# Tuning a nanobody against a Hymenobacter DUF5034 protein

The target is a DUF5034 domain-containing protein from Hymenobacter: MKKLWWTLLVLALAPLAAAVEGCAEKYTCNVDSSLALFDVEGLSLTAQQRGQPVAAGESVVAADLRLVLEPQVRYYSQNKGPGTWLPAAVACPPAPMPGYKGTREILDSLVVRCVYAYDASHPAGAVANDLLLQEANSQLLPAVPPRDTQPDLYPLGLRLRQAPAQPGQQQFVVRFRLTNGEFYTARTPVFTLR

The starting binder is a nanobody: QVQLAESGGGLVQAGGSLRLSCAASGRTISDYLTGWFRQAPGKERDFVAGIEDYDGSTYYADSVKGRFTITRDNYKNTLYLQMDSLKPEDTAVYYCKGYRHPEGTRNYVNVWGQGTLVTVSS

This is the structural model for those sequences.
Amino acid sequence: MKKLWWTLLVLALAPLAAAVEGCAEKYTCNVDSSLALFDVEGLSLTAQQRGQPVAAGESVVAADLRLVLEPQVRYYSQNKGPGTWLPAAVACPPAPMPGYKGTREILDSLVVRCVYAYDASHPAGAVANDLLLQEANSQLLPAVPPRDTQPDLYPLGLRLRQAPAQPGQQQFVVRFRLTNGEFYTARTPVFTLR
Amino acid sequence: QVQLAESGGGLVQAGGSLRLSCAASGRTISDYLTGWFRQAPGKERDFVAGIEDYDGSTYYADSVKGRFTITRDNYKNTLYLQMDSLKPEDTAVYYCKGYRHPEGTRNYVNVWGQGTLVTVSS
């Protein structure tokens, strides 16, 4: 897991140096009990154009549109385990980033819909996953992900693979559903897509 | 901010029925993805049923499908859970939840009620 949090930790050679300070005492290095896991508690979907958020009513060229889907998470501890005792001469390892063990949640479906008609194959309210390419791999966004797919902490970037049949209003809505039946929705503002 | 208050819990015999209410105040409940969760003693909180803010579609955990019905009354600003054919394993504290993603932001709003106890005796 690589985050801004981890980047801040890396700037110091601190794992050894920080733990050595005050090393007259024994102490527990139970960093694993802190915030190792996460659960999804929210979802955001934003529209961007050249790195800037798209405002309601703004005009956007389809080729420049980026949708950013980001699960919002709550971190929590794995079962309370015993701490690891270490001698004072041994530095504690750096704390792992929160959520480094991932989640017990499994993604059941991730459906994006266009609120307004997009083209002949996508009338108002249609599933739009086949219009969306994942930035990371240039593959279409599957509405039914591979078995045992877990939510990720990293934002998912999406691009449209084609322009709308006609310039017009658009709003994208996502439903993010977990195998336990729980689901979340998010939507972009209404903007003009051309 | 929406505020949520559950009521209608109690003791009921197996095979019985109970109706939970979740009164919302401060904001209109239809602006929220709303649902019911439950937590049995010593267990994690589980999803029970939800109703989408976008189109009002309803969703159920497999364990309650066909027995429980979620509804929303926008006039009364209240979410309901009709629980029929109750079983001892339905015994839990039931929570109402409201969720909303303000459009165009990276924010979200998550609100929980205080909970209402349902006990199903055999």

The site lies mostly on target strands, spanning E41 to T46, E70 to R74, and stretches between Q171 and R187. The nanobody meets it with its three CDR loops and some framework. Numbering is sequential along each chain, with no antibody scheme.

All structures and binding outcomes here are computed predictions, not measurements. Each trial is compared with the working design, the best so far.

## CDR2 and CDR3 along the strands

Trial 1. How is binding affected by I to L at position 51? This CDR2 isoleucine only grazes the target's F183.

Prediction: It isn't, really. Leucine grazes F183 too, while the binder's Y54 picks up the target's R187. The two similar hydrophobic side chains seem interchangeable, and the working design stays.

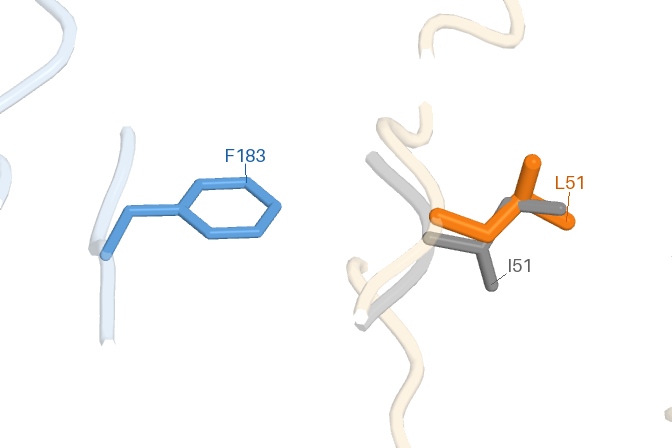
I to L at position 51 near F183, with the old side chain gray, the new one orange and target residues blue. These views use one predicted model apiece and draw its polar contacts as dashes; only those that persist from model to model count as bonds in the text.

Trial 2. Would Y to P at position 54 compromise the binder's hold? The tyrosine rests against the target's V173.

Prediction: Yes, likely compromising it. No reliable pose emerges. Proline restricts the backbone and lacks an amide hydrogen, so it may distort CDR2.

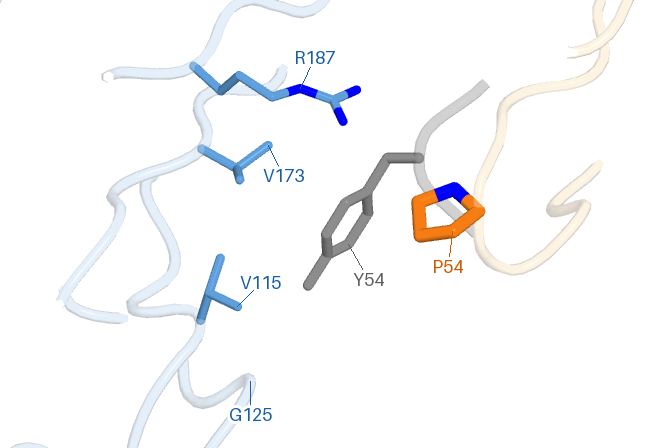
Y to P at position 54, laid onto the earlier pose, with target V115, V173 and R187.

Trial 3. How would you rate I to L at position 51, Y to W at 99 and H to Q at 101 together? I51 grazes the target's F183. In CDR3, Y99 contacts the target's G42 and Y184 and hydrogen-bonds to its L43 backbone, while H101 lies against its S44, L45 and A186.

Prediction: Beneficial, most likely, and all three enter the working design. W99 packs against F183 and Y184 and hydrogen-bonds to the F183 backbone. Q101 keeps S44 and A186 and bonds to the target's R187 backbone. Leucine alone changes little, so the CDR3 pair probably matters more, though neither swap is isolated.

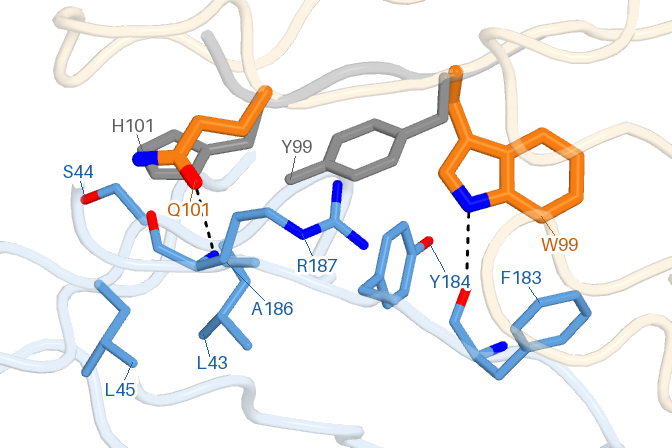
Y to W at position 99 and H to Q at 101, with target S44, F183, Y184, A186 and R187.

Trial 4. What happens to binding with L to Q at position 51, Y to Q at 59 and Y to R at 108? L51 brushes the target's F183. Y59 hydrogen-bonds to the target's R175 and contacts R177 and F183. Y108 covers the target's G42, L43, Q72 and Y184, with hydrogen bonds to Q72 and T185.

Prediction: It suffers badly, and the model finds no convincing pose. Two well-connected rings disappear while position 51 turns polar, and any of these could be responsible.

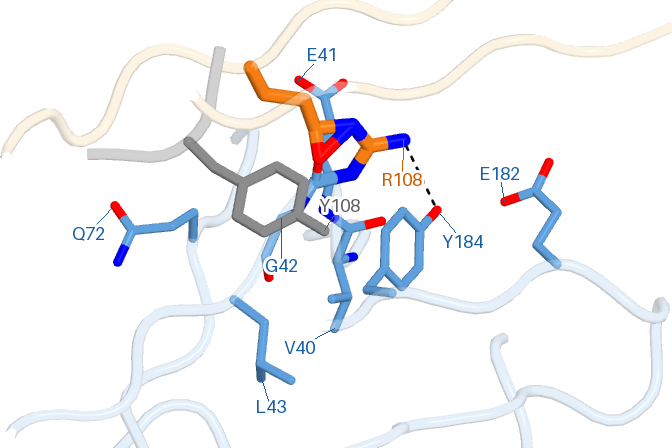
Y to R at position 108, with target E41, G42, L43, Q72 and Y184.

Trial 5. Would L to E at position 51, on its own, weaken the hold? The leucine has only a glancing contact with the target's F183.

Prediction: Yes, probably severely, leaving no dependable pose. So faint a contact hardly explains this. Position 51 usually faces a nanobody's core, where a buried charge could unsettle CDR2.

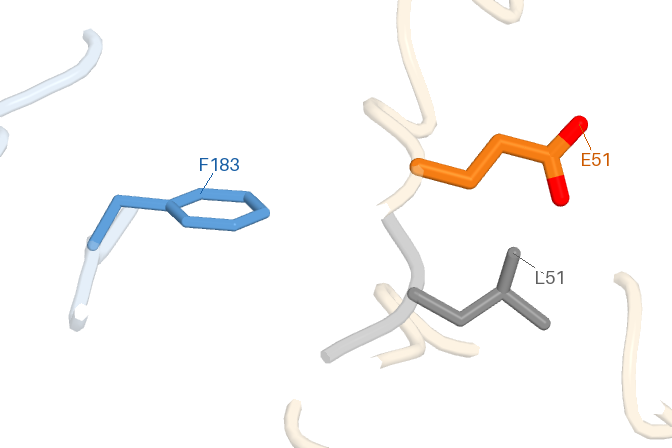
L to E at position 51, near target F183.

## Around the target's Y184 and T185

Trial 6. How does K to R at position 97 rate? In the working design, this CDR3 lysine scarcely reaches the target's Y184.

Prediction: Highly beneficial, most likely, and the swap is kept. R97 lies against Y184, hydrogen-bonds to it and also bonds to the target's E41 backbone. Its longer reach and flat, donor-rich tip probably let it bridge the two strands. The binder's Q101 and G104 also gain bonds to the target's L45 and R187 backbones, respectively.

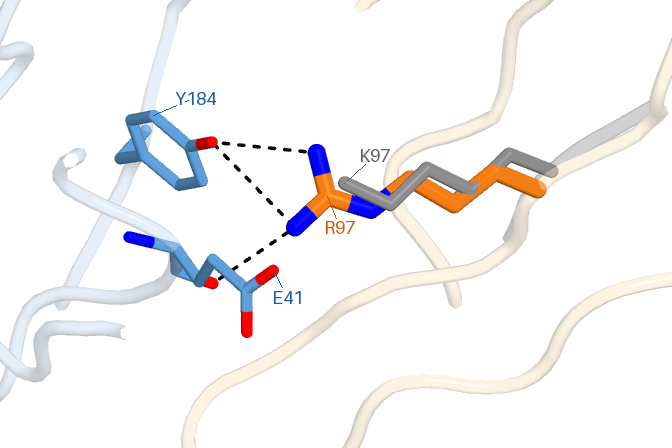
K to R at position 97, with target E41 and Y184.

Trial 7. How is binding affected by L to I at position 51, Y to S at 54 and Q to F at 101? L51 and Y54 just brush the target's F183 and R187, respectively. Q101 contacts the target's S44 and A186 and bonds to its L45 and R187 backbones.

Prediction: Very negatively, with no trustworthy pose. Phenylalanine's side chain cannot make glutamine's hydrogen bonds, which makes it a suspect, but serine may contribute.

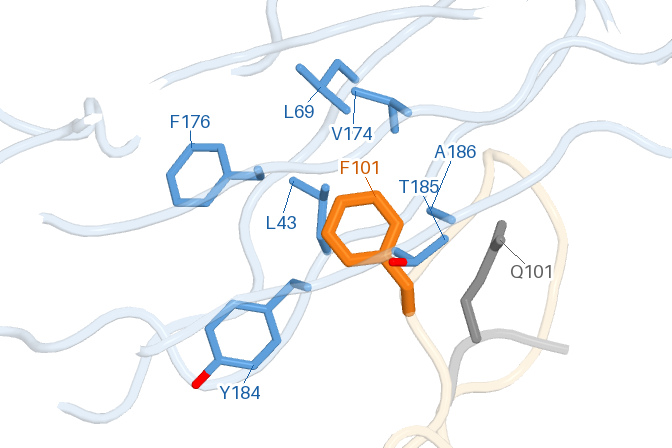
Q to F at position 101, laid onto the earlier pose, with target L43, Y184, T185 and A186.

Trial 8. Would L to N at position 33 loosen the hold? This CDR1 leucine sits against the target's F183, Y184 and T185.

Prediction: Unlikely; the hold would probably tighten, and N33 joins the working design. It keeps F183 and hydrogen-bonds to T185, while the binder's E52 gives up its own bond to that threonine. A small amide may suit the hydroxyl better than leucine does.

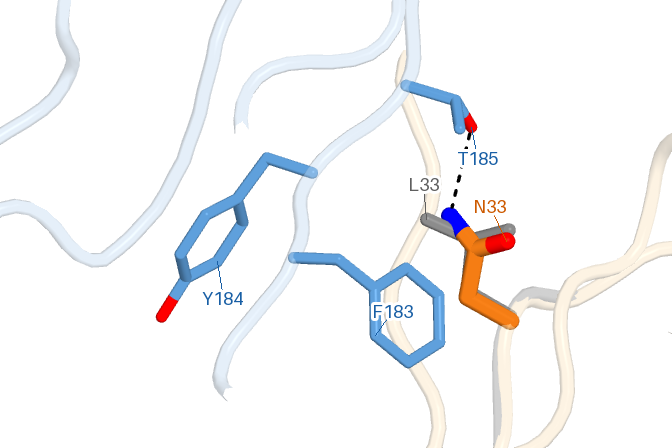
L to N at position 33, with target F183, Y184 and T185.

## The loops facing V173, Q72 and F183

Trial 9. How would you rate Y to W at position 54, R to K at 106 and Y to F at 108? Y54 touches the target's V173. R106 forms a salt bridge with the target's E70 and a backbone bond to Q72. Y108 spreads over the target's E41 to L43, Q72 and Y184.

Prediction: Neutral, most likely, so none is kept. W54 adds the target's R187, K106 loses the salt bridge, and F108 keeps the same packing. The hydroxyl at 108 and the bridge look dispensable, unless gains and losses cancel.

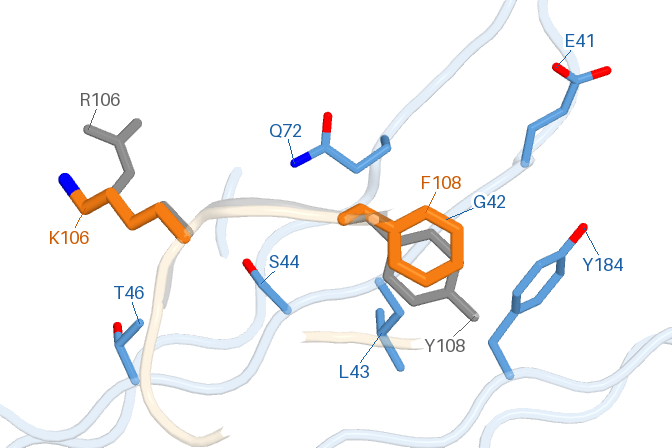
Y to F at position 108 and R to K at 106, with target E41, G42, L43, Q72 and Y184.

Trial 10. How does binding respond to E to D at position 52, Y to H at 54 and E to M at 103? E52 pairs with the target's R175 and contacts F183 and T185, and Y54 touches its V173. E103 hydrogen-bonds to the target's Q171 and lies along R187 and P189.

Prediction: It hardly does, and the working design stands. D52 keeps the salt bridge, while H54 only skims R187. M103 loses Q171 but covers the target's R187, T188 and P189, so packing may substitute for that bond.

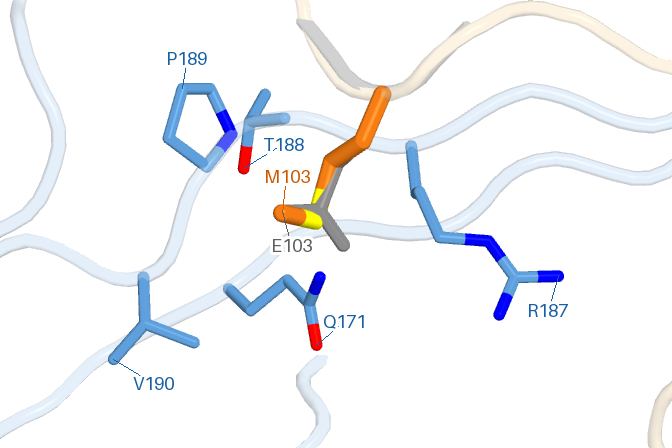
E to M at position 103, with target Q171, R187, T188 and P189.

Trial 11. Would Y to L at position 54 compromise the hold? The tyrosine's partner is still the target's V173.

Prediction: Unlikely; the hold probably stays the same, and tyrosine remains. Leucine contacts the target's V173 and T185, suggesting that this spot needs no ring.

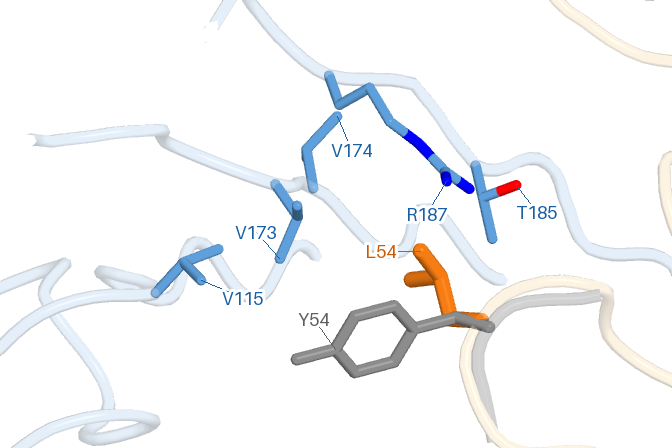
Y to L at position 54, with target V173, T185 and R187.

Trial 12. How does W to A at position 99 rate? The tryptophan packs against the target's F183 and Y184 and bonds to the F183 backbone.

Prediction: Harmful, most likely. Alanine makes no lasting contact, and the binder's R97 loses its grip on the target's E41 and Y184. The large ring probably both covers the target and positions that arginine.

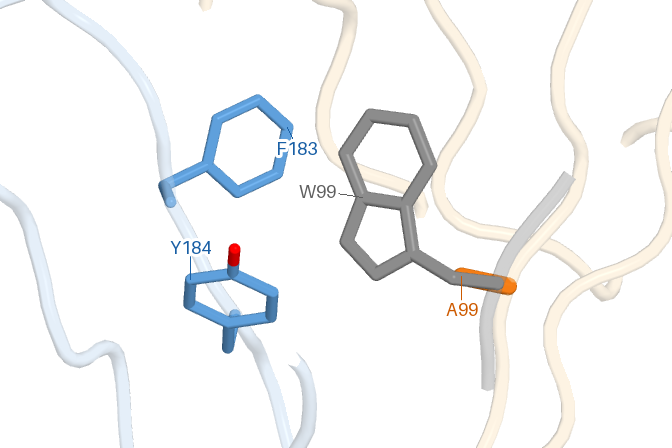
W to A at position 99, with target F183 and Y184.

Trial 13. How is binding affected by G to D at position 50, Y to I at 54 and T to F at 105? G50 grazes the target's F183, Y54 touches its V173, and T105 skims its S44 to T46.

Prediction: Very negatively, and no credible pose appears. Aspartate or phenylalanine may crowd a spot that held a small residue, but the three swaps cannot be separated.

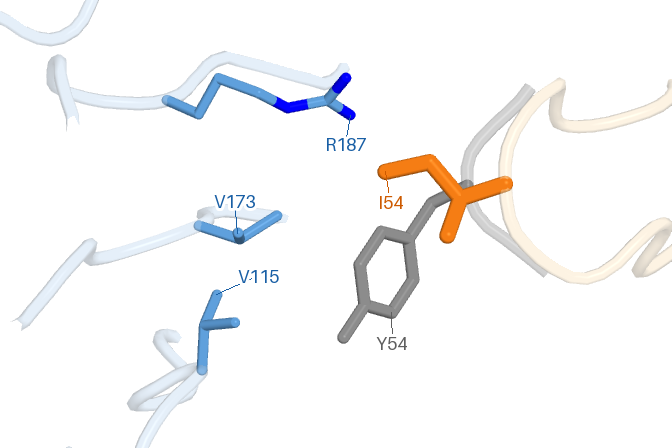
Y to I at position 54, laid onto the earlier pose, with target V115, V173 and R187.

## Near the target's R175 and R187

Trial 14. Would Y to N at position 59 weaken the hold? The tyrosine hydrogen-bonds to the target's R175 and contacts R177 and F183.

Prediction: Unlikely; the hold should be about the same, and the swap is not kept. N59 retains F183 and bonds to the target's G181 backbone, apparently trading one polar anchor for another.

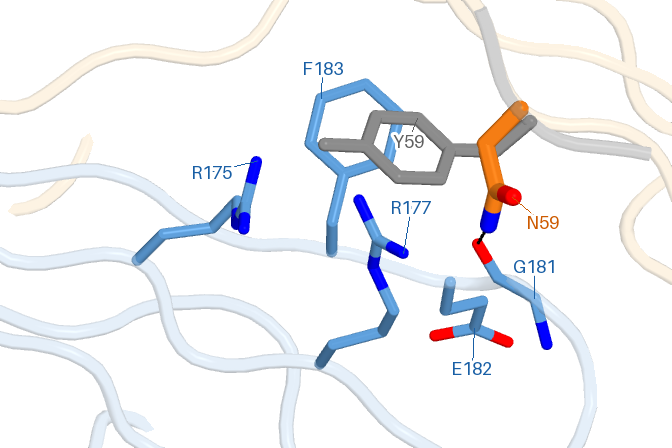
Y to N at position 59, with target R175, R177, G181 and F183.

Trial 15. How would you rate E to D at position 103? The glutamate bonds to the target's Q171 and runs along R187 and P189.

Prediction: Harmful, most likely. D103 retains only R187, and the binder's Q101 shifts from the target's S44 and L45 toward L43. Since methionine passes in trial 10, albeit alongside other swaps, length probably matters more here than charge.

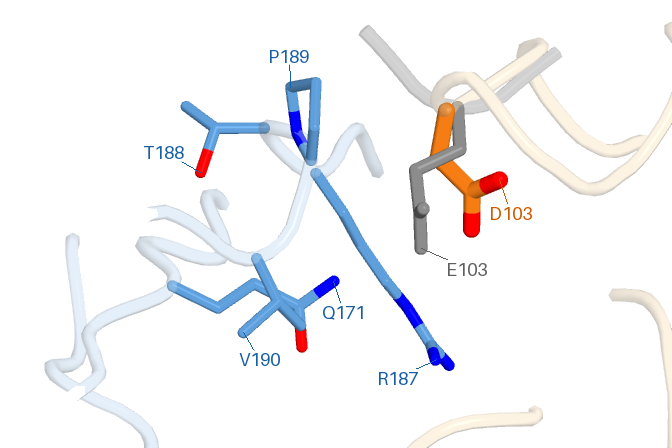
E to D at position 103, with target Q171, R187 and P189.

Trial 16. What do L to W at position 51, D to N at 53 and Q to L at 101 do to binding? L51 brushes the target's F183. D53 bonds to the target's T185 and forms a salt bridge with R187. Q101 contacts the target's S44 and A186 and bonds to its L45 and R187 backbones.

Prediction: They weaken it sharply. W51 still only brushes F183, N53 has no stable partner, and L101 keeps just S44. The binder's E103 also lets go of the target's Q171 and R187. Losing polar links around R187 is a plausible cause, though tryptophan could also strain the core.

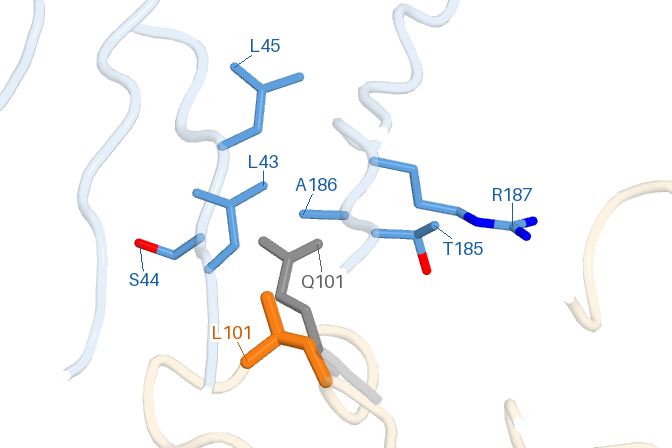
Q to L at position 101, with target S44, L45, A186 and R187.

Trial 17. Would L to I at position 51, G to D at 104 and T to I at 105 compromise the hold? L51 grazes the target's F183, G104 makes a backbone-to-backbone bond with its R187, and T105 skims its S44 to T46.

Prediction: Yes, likely compromising it. I51 still grazes F183, but neither D104 nor I105 stays in contact, and the binder's R97 loses the target's Y184. The loop may need glycine's flexibility, though that swap is not tested alone.

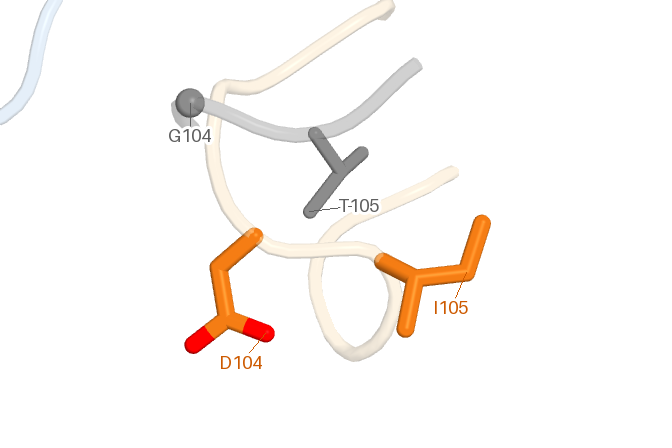
G to D at position 104 and T to I at 105, with the old binder laid onto the new pose and no target residue close enough to draw.

## What this target wants

The best design overall comes from trial 8: QVQLAESGGGLVQAGGSLRLSCAASGRTISDYNTGWFRQAPGKERDFVAGLEDYDGSTYYADSVKGRFTITRDNYKNTLYLQMDSLKPEDTAVYYCRGWRQPEGTRNYVNVWGQGTLVTVSS

It carries N33, L51, R97, W99 and Q101, has a confidently modelled interface, and is predicted to bind far better than the start.

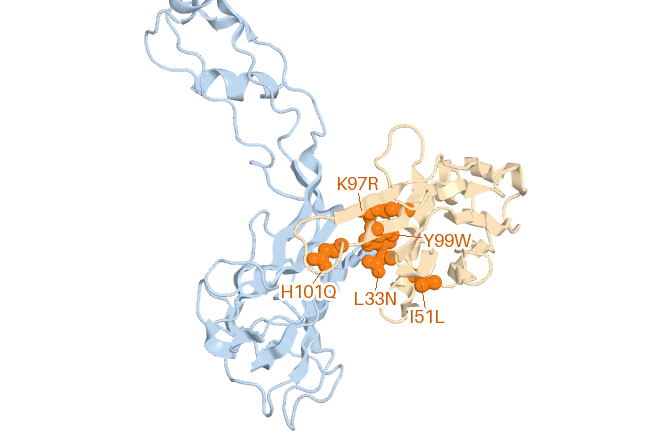
The final complex, with the target pale blue, the binder pale orange and side chains that differ from the start as orange spheres.

The predictions favor a binder that covers the target's F183 and Y184 and hydrogen-bonds to the nearby strands. The clearest preferences are arginine at 97 to bridge E41 and Y184, a large aromatic at 99, and a small amide at 33 for T185. Position 103 seems to need a long side chain, and 51 a medium hydrophobic one.

With less certainty, because the evidence comes from combined swaps, they favor glutamine at 101, glycine at 104, a ring at 108, and acids at 52 and 53 facing the target's R175 and R187. Positions 54 and 59 allow some variety.

The swaps to avoid, on these predictions, are glutamate at 51, proline at 54, alanine at 99 and aspartate at 103, with hydrophobic replacements at 101 also suspect.